Biochemist: Which surface of the target, a bacterial DUF4145 domain-containing protein, does this 79-residue minibinder cover?

Structural biologist: A largely hydrophobic patch across two helices, plus the acidic loop between them.

Biochemist: Here is the target: MKKPKNAPKVRLSGEKSSPQNRLRSELYRFAHERLDEASEQGMHFEVIALCDMLITDRVEAYCQYLLHNEDMQFETMSANLAIEALEVALKDSATDVKESGELKAMSKRLRDFANARNTCLHSFILVKNAAKDVSLAERIAFLEETAEEGYVLVREIDAFVRARINL

And the starting binder: SEEEKKKKIKAIREGLRRSRLKEFFLKNNIKVYKFEIANGSPKYTKEELKELLKKAQEDLKETQKRIAELEKLLKEVEA

Modelled complex:
Amino acid sequence: MKKPKNAPKVRLSGEKSSPQNRLRSELYRFAHERLDEASEQGMHFEVIALCDMLITDRVEAYCQYLLHNEDMQFETMSANLAIEALEVALKDSATDVKESGELKAMSKRLRDFANARNTCLHSFILVKNAAKDVSLAERIAFLEETAEEGYVLVREIDAFVRARINL
Amino acid sequence: SEEEKKKKIKAIREGLRRSRLKEFFLKNNIKVYKFEIANGSPKYTKEELKELLKKAQEDLKETQKRIAELEKLLKEVEA
């Protein structure tokens, strides 16, 4: 049985919650509510898009935590950029062996999800090359499989990050 | 002592992780600022972008110097 890990109280925005942090929390909660509803209704495209958004948000929050006390801008981040940042953080994983192992396993699943999401969101109706031989039923099955993996990953990355950032 | 050496190595590796992650994001910021100077920005004027670019480039050079210093220190401590 896995026990949740305590997270330090370190925040990039300082001691008191900023207006931006409060708004982000409200938007995050709304996105999770929509995700749960979309998943229940079998709206796989919406599930995948919401998972991509929530995963990116959580990875960015983790990167900001690792860069605490740094005064720098974070310009537009995609899920792919966020995953690359995690891979950079893994290179010097000297501070916590268990954290490093969890990051490595999660980074692989995140990259696999990002690749599947790209196929689902950008190539679903593509009929060129090898894609011309993929039936509608196969595309729907892959879409559903990708949505289910994304839903699991959102919960796992959220738990990982909360264990590091929040109590 | 060996315990003191291990603590020093851990601190250096933590500094390297932070600095390499900072370097990664600074390189991304520089790409964004250069693109927006050339093509326009929804958030910044051209003058603001030039100032942001100059600062990011300066910070990148400082960060890369720190990485090199930490890498050298790590080799010295591990020797």
């Amino acid at each position: 049985m896995k026990k949740p890990k305590n997270a330090p109280k370190v925040r990039l925005s300082g001691e008191k919650s900023s207006p931006q942090n409060r708004l982000r929390s409200e938007l995050y909660r709304f996105a999770h509510e929509r995700l749960d509803e979309a998943s229940e209704q079998g709206m796989h495209f919406e599930v995948i898009a919401l998972c991509d958004m929530l995963i990116t948000d959580r990875v960015e929050a983790y990167c900001q935590y690792l860069l605490h006390n740094e005064d720098m801008q974070f310009e537009t981040m995609s899920a792919n950029l966020a995953i690359e940042a995690l891979e950079v953080a893994l290179k010097d994983s000297a501070t916590d062996v268990k954290e490093s192992g969890e990051l490595k396993a999660m980074s692989k699943r995140l990259r696999d999800f990002a690749n599947a999401r790209n196929t689902c969101l950008h190539s679903f109706i593509l009929v060129k090359n090898a894609a011309k031989d993929v039936s509608l039923a196969e595309r729907i099955a892959f879409l559903e499989e990708t949505a289910e993996e994304g839903y699991v990953l959102v919960r796992e990355i959220d738990a990982f990050v909360r264990a590091r950032i929040n109590l | 002592s060996e315990e003191e050496k291990k603590k020093k190595i851990k601190a250096i590796r933590e500094g390297l992780r932070r600095s390499r992650l900072k370097e990664f994001f600074l390189k991304n910021n520089i790409k964004v600022y250069k693109f927006e100077i050339a093509n326009g920005s929804p958030k910044y004027t051209k003058e603001e972008l030039k100032e942001l670019l100059k600062k990011a480039q300066e910070d990148l050079k400082e960060t890369q110097k720190r990485i090199a210093e930490l890498e050298k220190l790590l080799k010295e401590v591990e020797a």

Structural biologist: The binder's first helix lays Leu21, Phe24 and Phe25 on that patch, while its Asn29, Tyr33, Lys43 and Tyr44 gather around target Glu75 in the loop. All structures and outcomes here are computed, not measured.

Biochemist: Is R17Y something I'd regret ordering, binding-wise?

Structural biologist: Not really; predicted binding is about unchanged. Binder Arg17 rests on target Ala89 and Asp92 and hydrogen-bonds to Thr95. Tyrosine only grazes that area, so those contacts seem dispensable. The starting design remains the incumbent.

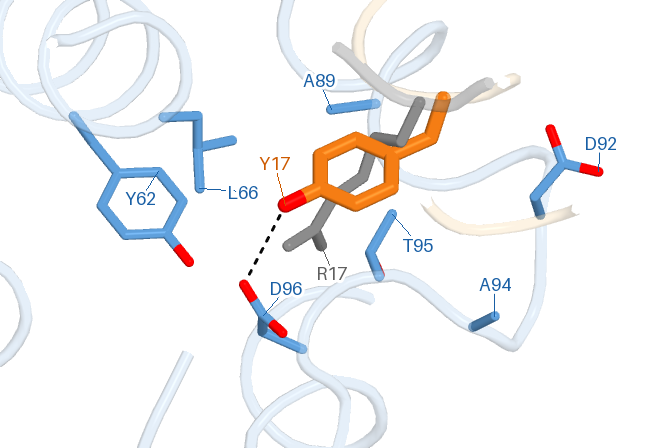
R17Y near target Ala89, Asp92 and Thr95, with the old side chain gray, the new one orange and target residues blue. Throughout, dashed lines are the polar contacts of just the one model drawn; the text goes by what most predictions agree on, which may be fewer bonds.

Biochemist: What happens to affinity with L21W+F25W+N29L?

Structural biologist: Predicted affinity falls sharply, and no reliable pose emerges. In the incumbent, Leu21 and Phe25 share target Cys63, Leu67 and Ala85, and Asn29 hydrogen-bonds to the target loop's backbone. Tryptophans may be too bulky, and leucine's side chain cannot hydrogen-bond, but these effects can't be separated.

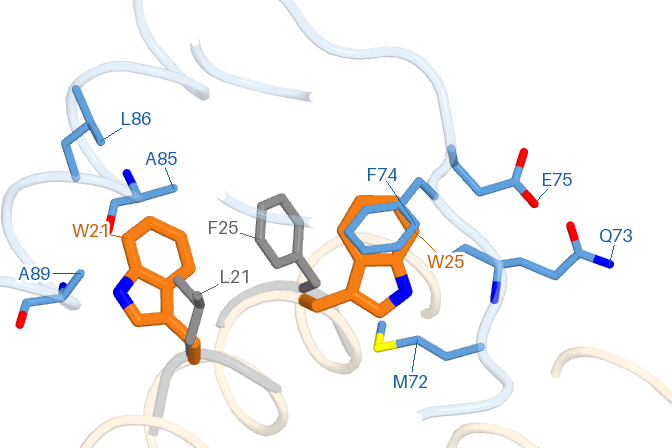
L21W and F25W laid onto the earlier pose, near target Met72, Phe74 and Ala85.

Biochemist: Is R18W tolerated without loss of affinity?

Structural biologist: No, the model has affinity dropping. Binder Arg18 lies against target Leu67 and Glu70. Tryptophan keeps both, adds His68 and hydrogen-bonds to Leu67's backbone, so the contacts don't explain the drop. Perhaps positive charge matters beside Glu70.

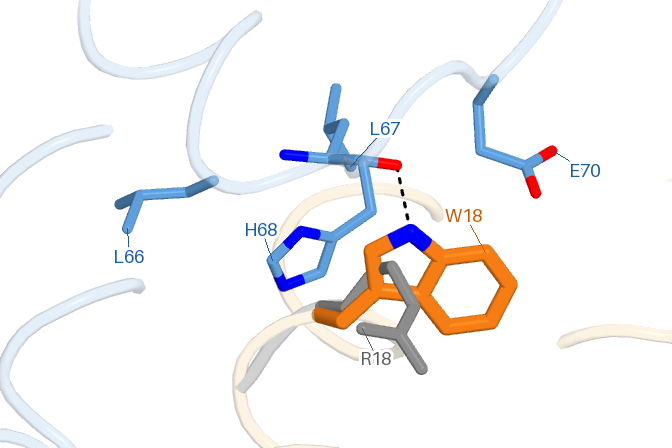
R18W beside target Leu67, His68 and Glu70.

Biochemist: Would I regret ordering L26E+K43E+Y44E?

Structural biologist: Probably; predicted binding gets worse. Binder Glu26 still touches target Met72, as leucine does, but Lys43's salt bridge and Tyr44's hydrogen bond to target Glu75 both disappear. Adding carboxylates near an acidic loop plausibly causes repulsion.

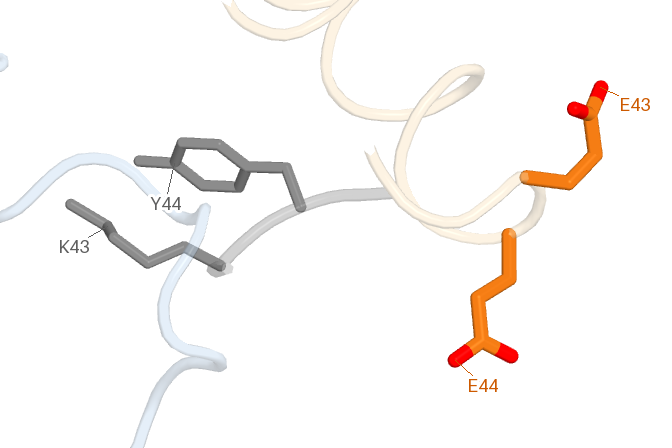
Y44E and K43E, with the old binder laid onto the new pose.

Biochemist: How does affinity respond to R13Y+L21Y+K22R?

Structural biologist: It is predicted to plunge, leaving the binder's placement uncertain. The incumbent's Arg13 touches target Ala94, its Leu21 sits in the hydrophobic patch, and its Lys22 pairs with target Glu70. I suspect the larger, more polar tyrosine at 21, though it isn't tested alone.

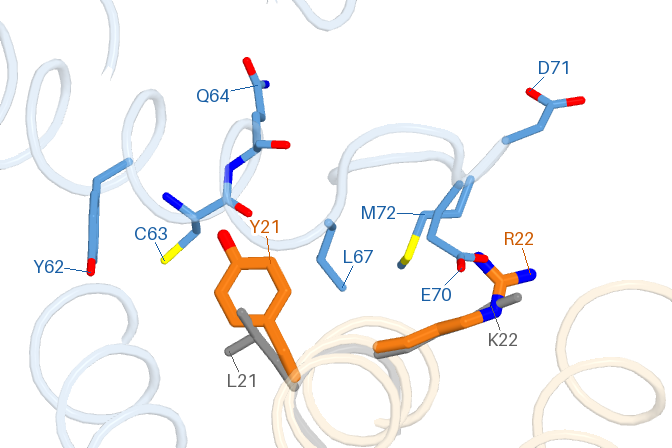
L21Y and K22R laid onto the earlier pose, near target Cys63, Leu67 and Glu70.

Biochemist: Can the binder take R13Q+L16Q+L21M without losing affinity?

Structural biologist: No, computed affinity declines. Neither glutamine holds a contact, whereas Arg13 reaches target Ala94 and Leu16 brushes Asp92. Binder Met21 keeps target Cys63, Leu66 and Leu67 but trades Ala85 for Ala89. Flexible methionine may fit less snugly, though the glutamines could also be responsible.

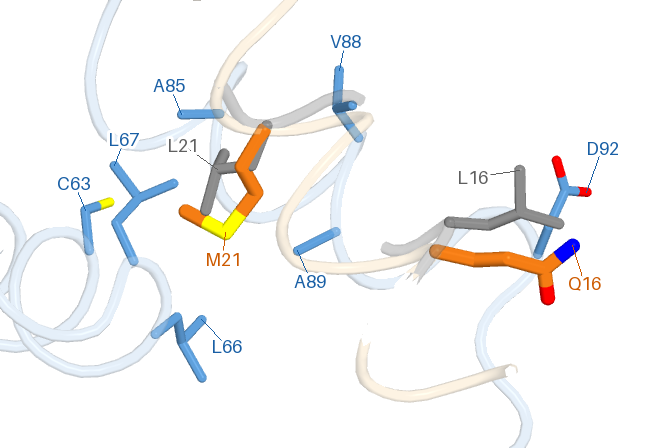
L21M and L16Q near target Cys63, Leu67, Ala89 and Asp92.

Biochemist: Would E14M be an order to regret?

Structural biologist: Not really; expected binding stays about level. Binder Glu14 has no lasting contact, and methionine gains one with target Ala94, apparently too peripheral to matter. We still keep the starting design.

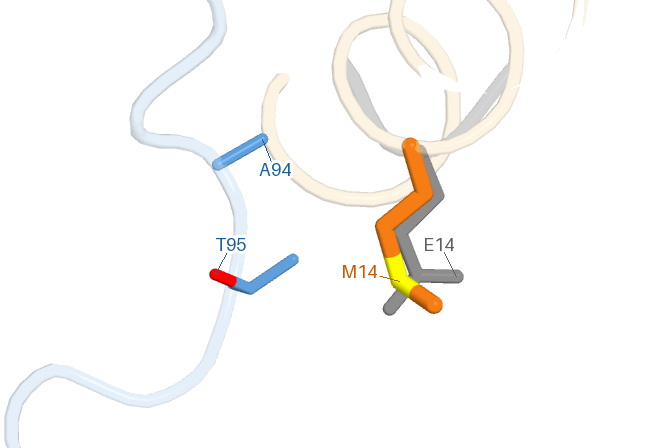
E14M beside target Ala94 and Thr95.

Biochemist: What does S1G+R13M+R17Q do to affinity?

Structural biologist: Predicted affinity rises, making this variant the incumbent. Binder position 1 stays off the interface, and Met13 rests on target Asp92 instead of Ala94. Gln17 gives up arginine's bond to target Thr95, but reaches Leu66 and hydrogen-bonds to Ala89's backbone. A shorter, neutral side chain may suit the patch's edge, although no single mutation can claim the gain.

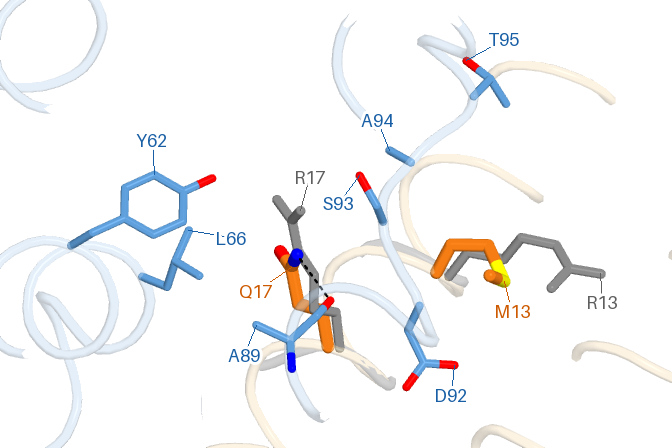
R17Q and R13M near target Leu66, Ala89, Asp92 and Ala94.

Biochemist: Is N29G tolerated on that background?

Structural biologist: No, some affinity is lost in the prediction. Binder Asn29 hydrogen-bonds to the target backbone at Gln73 and Glu75, while glycine hardly reaches the loop. Binder Tyr44 also loses its bond to Glu75. Glycine may loosen the helix too.

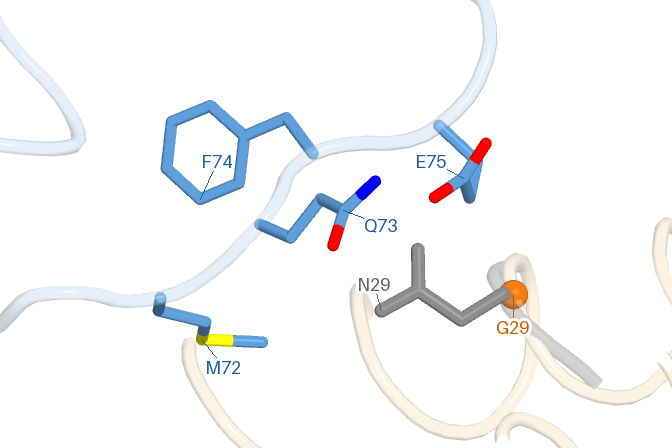
N29G beside target Gln73, Phe74 and Glu75.

Biochemist: Would I regret Y33L?

Structural biologist: Probably; modelled binding gets much worse. Binder Tyr33 lies against target Glu75 and hydrogen-bonds to it, and leucine does neither. The binder's Lys43 and Tyr44 lose their bonds to Glu75 as well, suggesting that Tyr33 holds this polar cluster together.

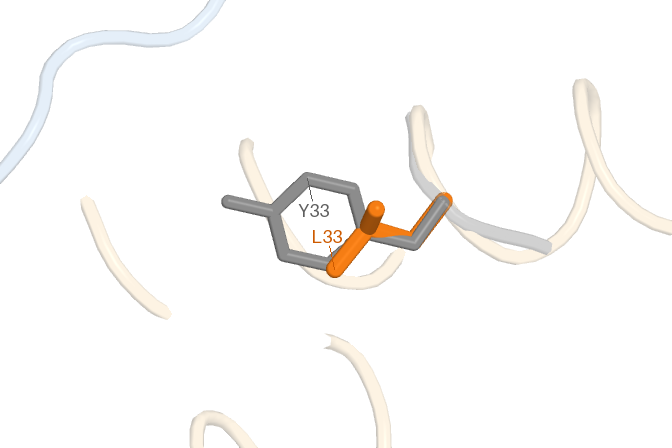
Y33L, with the old binder laid onto the new pose.

Biochemist: What happens to affinity when R20Q is introduced?

Structural biologist: Computed affinity falls steeply, with no trustworthy pose. Binder Arg20 forms a salt bridge with target Asp92, despite the like charge of target Lys91 nearby. Neutral glutamine cannot replace that pairing, which probably anchors this end of the helix.

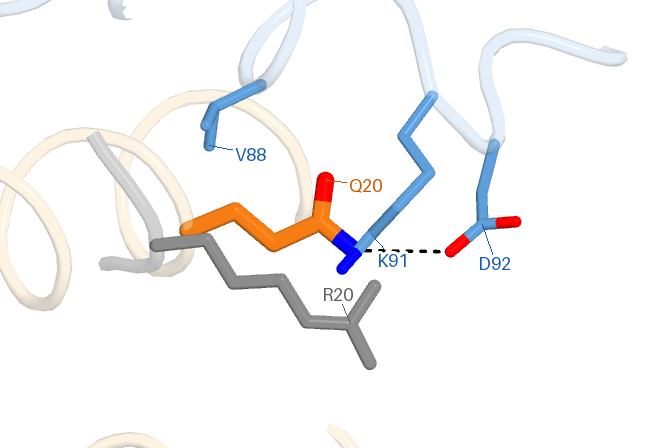
R20Q near target Val88, Lys91 and Asp92.

Biochemist: Does affinity survive L21K+F24W+F25I?

Structural biologist: No, the predicted loss is large, and the docking becomes uncertain. Together, binder Leu21, Phe24 and Phe25 cover the target's patch from Leu67 to Leu81 and Val88. This variant puts a charge there and reshapes both aromatic positions; any of those changes could spoil the fit.

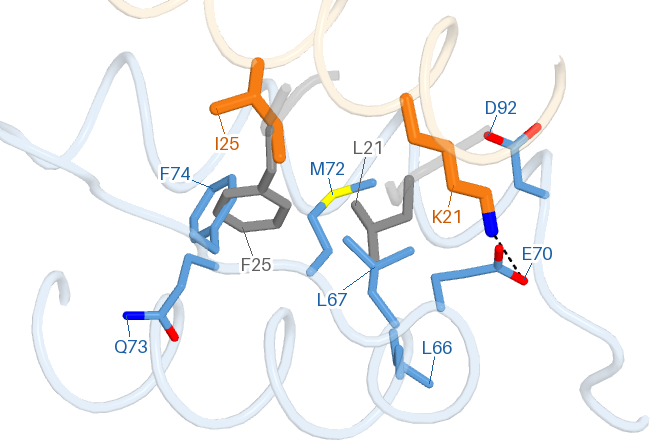
F25I and L21K near target Leu66, Leu67, Met72 and Phe74.

Biochemist: Is Q17R+L26A+Y44K an order I'd regret?

Structural biologist: Probably; expected binding is far worse. Binder Arg17 gains a salt bridge to target Glu99 but loses glutamine's hold on Leu66 and the Ala89 backbone. Binder Ala26 scarcely reaches target Met72, and Lys44 pairs with target Glu75 while Lys43 lets go. The new salt bridges apparently don't offset the losses.

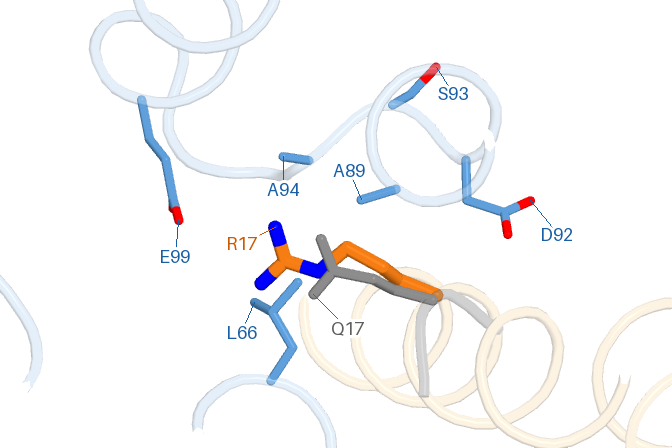
Q17R near target Leu66, Ala89, Asp92 and Glu99.

Biochemist: Where does affinity go with V32E?

Structural biologist: Up, by prediction, and this variant becomes the incumbent. Binder Val32 touches target Glu75, whereas glutamate makes no lasting target contact, so the contacts don't explain the gain. Glutamate does favor helices more than valine, which might help.

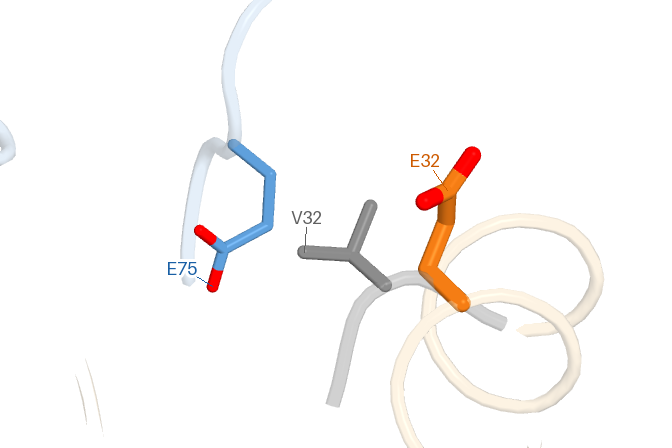
V32E and target Glu75.

Biochemist: Is F24V tolerated?

Structural biologist: No, modelled affinity drops. Binder Phe24 spans target Leu81, Glu84, Ala85 and Val88, while valine keeps only Ala85 and Val88. It seems too small to cover that stretch of helix.

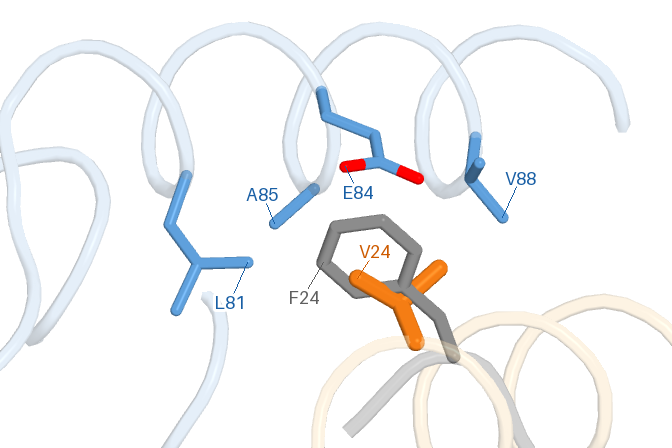
F24V against target Leu81, Glu84, Ala85 and Val88.

Biochemist: Would I regret ordering L26A by itself?

Structural biologist: Probably; predicted binding gets much worse. Binder Leu26 leans on target Met72, which alanine no longer holds. Binder Lys22 and Tyr33 also pack less against the target loop, so leucine may brace its neighbors. This mutation could account for much of the loss with Q17R+L26A+Y44K.

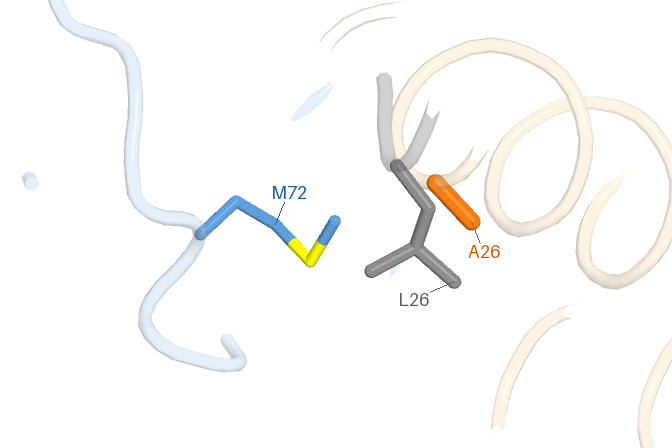
L26A and target Met72.

Biochemist: What happens to affinity with Q17M+L21V+D59E?

Structural biologist: The prediction is a steep fall. Binder Met17 packs like glutamine but lacks its hydrogen bond to target Ala89. Binder Val21 keeps target Leu67 and Ala89, losing Cys63, Leu66, Ala85 and Val88. Binder Glu59 drops aspartate's faint touch on target Asp71. An underfilled patch is my leading guess, but the mutations come together.

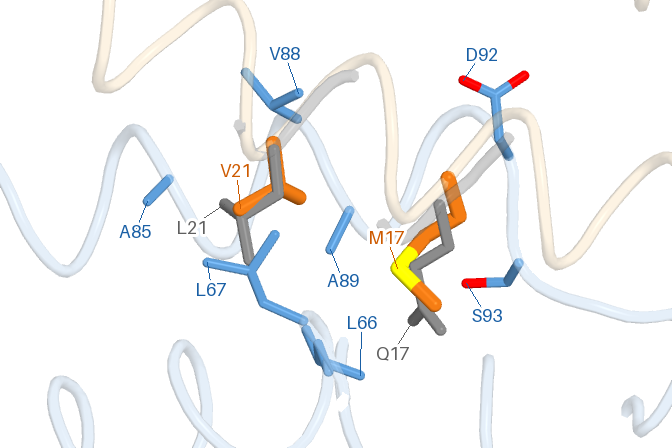
L21V and Q17M near target Leu66, Leu67, Ala85 and Ala89.

Biochemist: Which design comes out best overall?

Structural biologist: The one carrying S1G+R13M+R17Q+V32E, with a confidently modelled interface and far better predicted binding than the start.

Its sequence is: GEEEKKKKIKAIMEGLQRSRLKEFFLKNNIKEYKFEIANGSPKYTKEELKELLKKAQEDLKETQKRIAELEKLLKEVEA

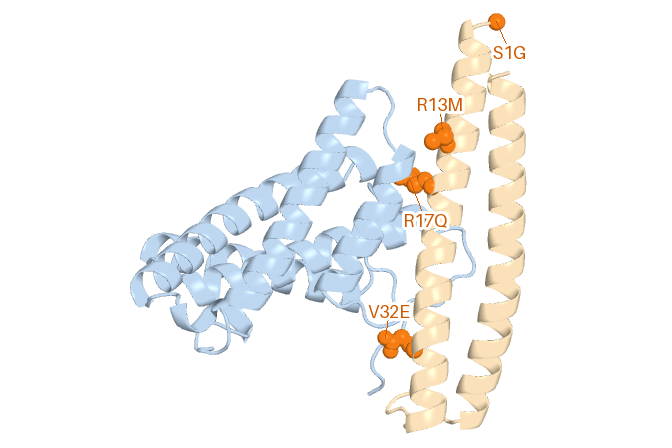
The final complex, with the target pale blue, the binder pale orange and side chains that differ from the start as orange spheres.

Biochemist: So what does this target want from a binder?

Structural biologist: The predictions favor a hydrophobic center of binder Leu21, Phe24 and Phe25, with Leu26 against target Met72. Every variant altering Leu21 fares worse, though always alongside other mutations. Around that center, they favor binder Arg20 paired with target Asp92, Arg18 and Lys22 near target Glu70, Asn29 bonding to the target loop's backbone, and Tyr33, Lys43 and Tyr44 holding target Glu75. Binder Met13 and Gln17 are favored as part of a group, and Glu32 on its own.

They argue against shrinking binder positions 24 or 26, adding bulk or charge to the center, neutralizing Arg20, or replacing Glu75's partners with acidic or nonpolar side chains. Extra contacts at the rim bring no predicted benefit by themselves.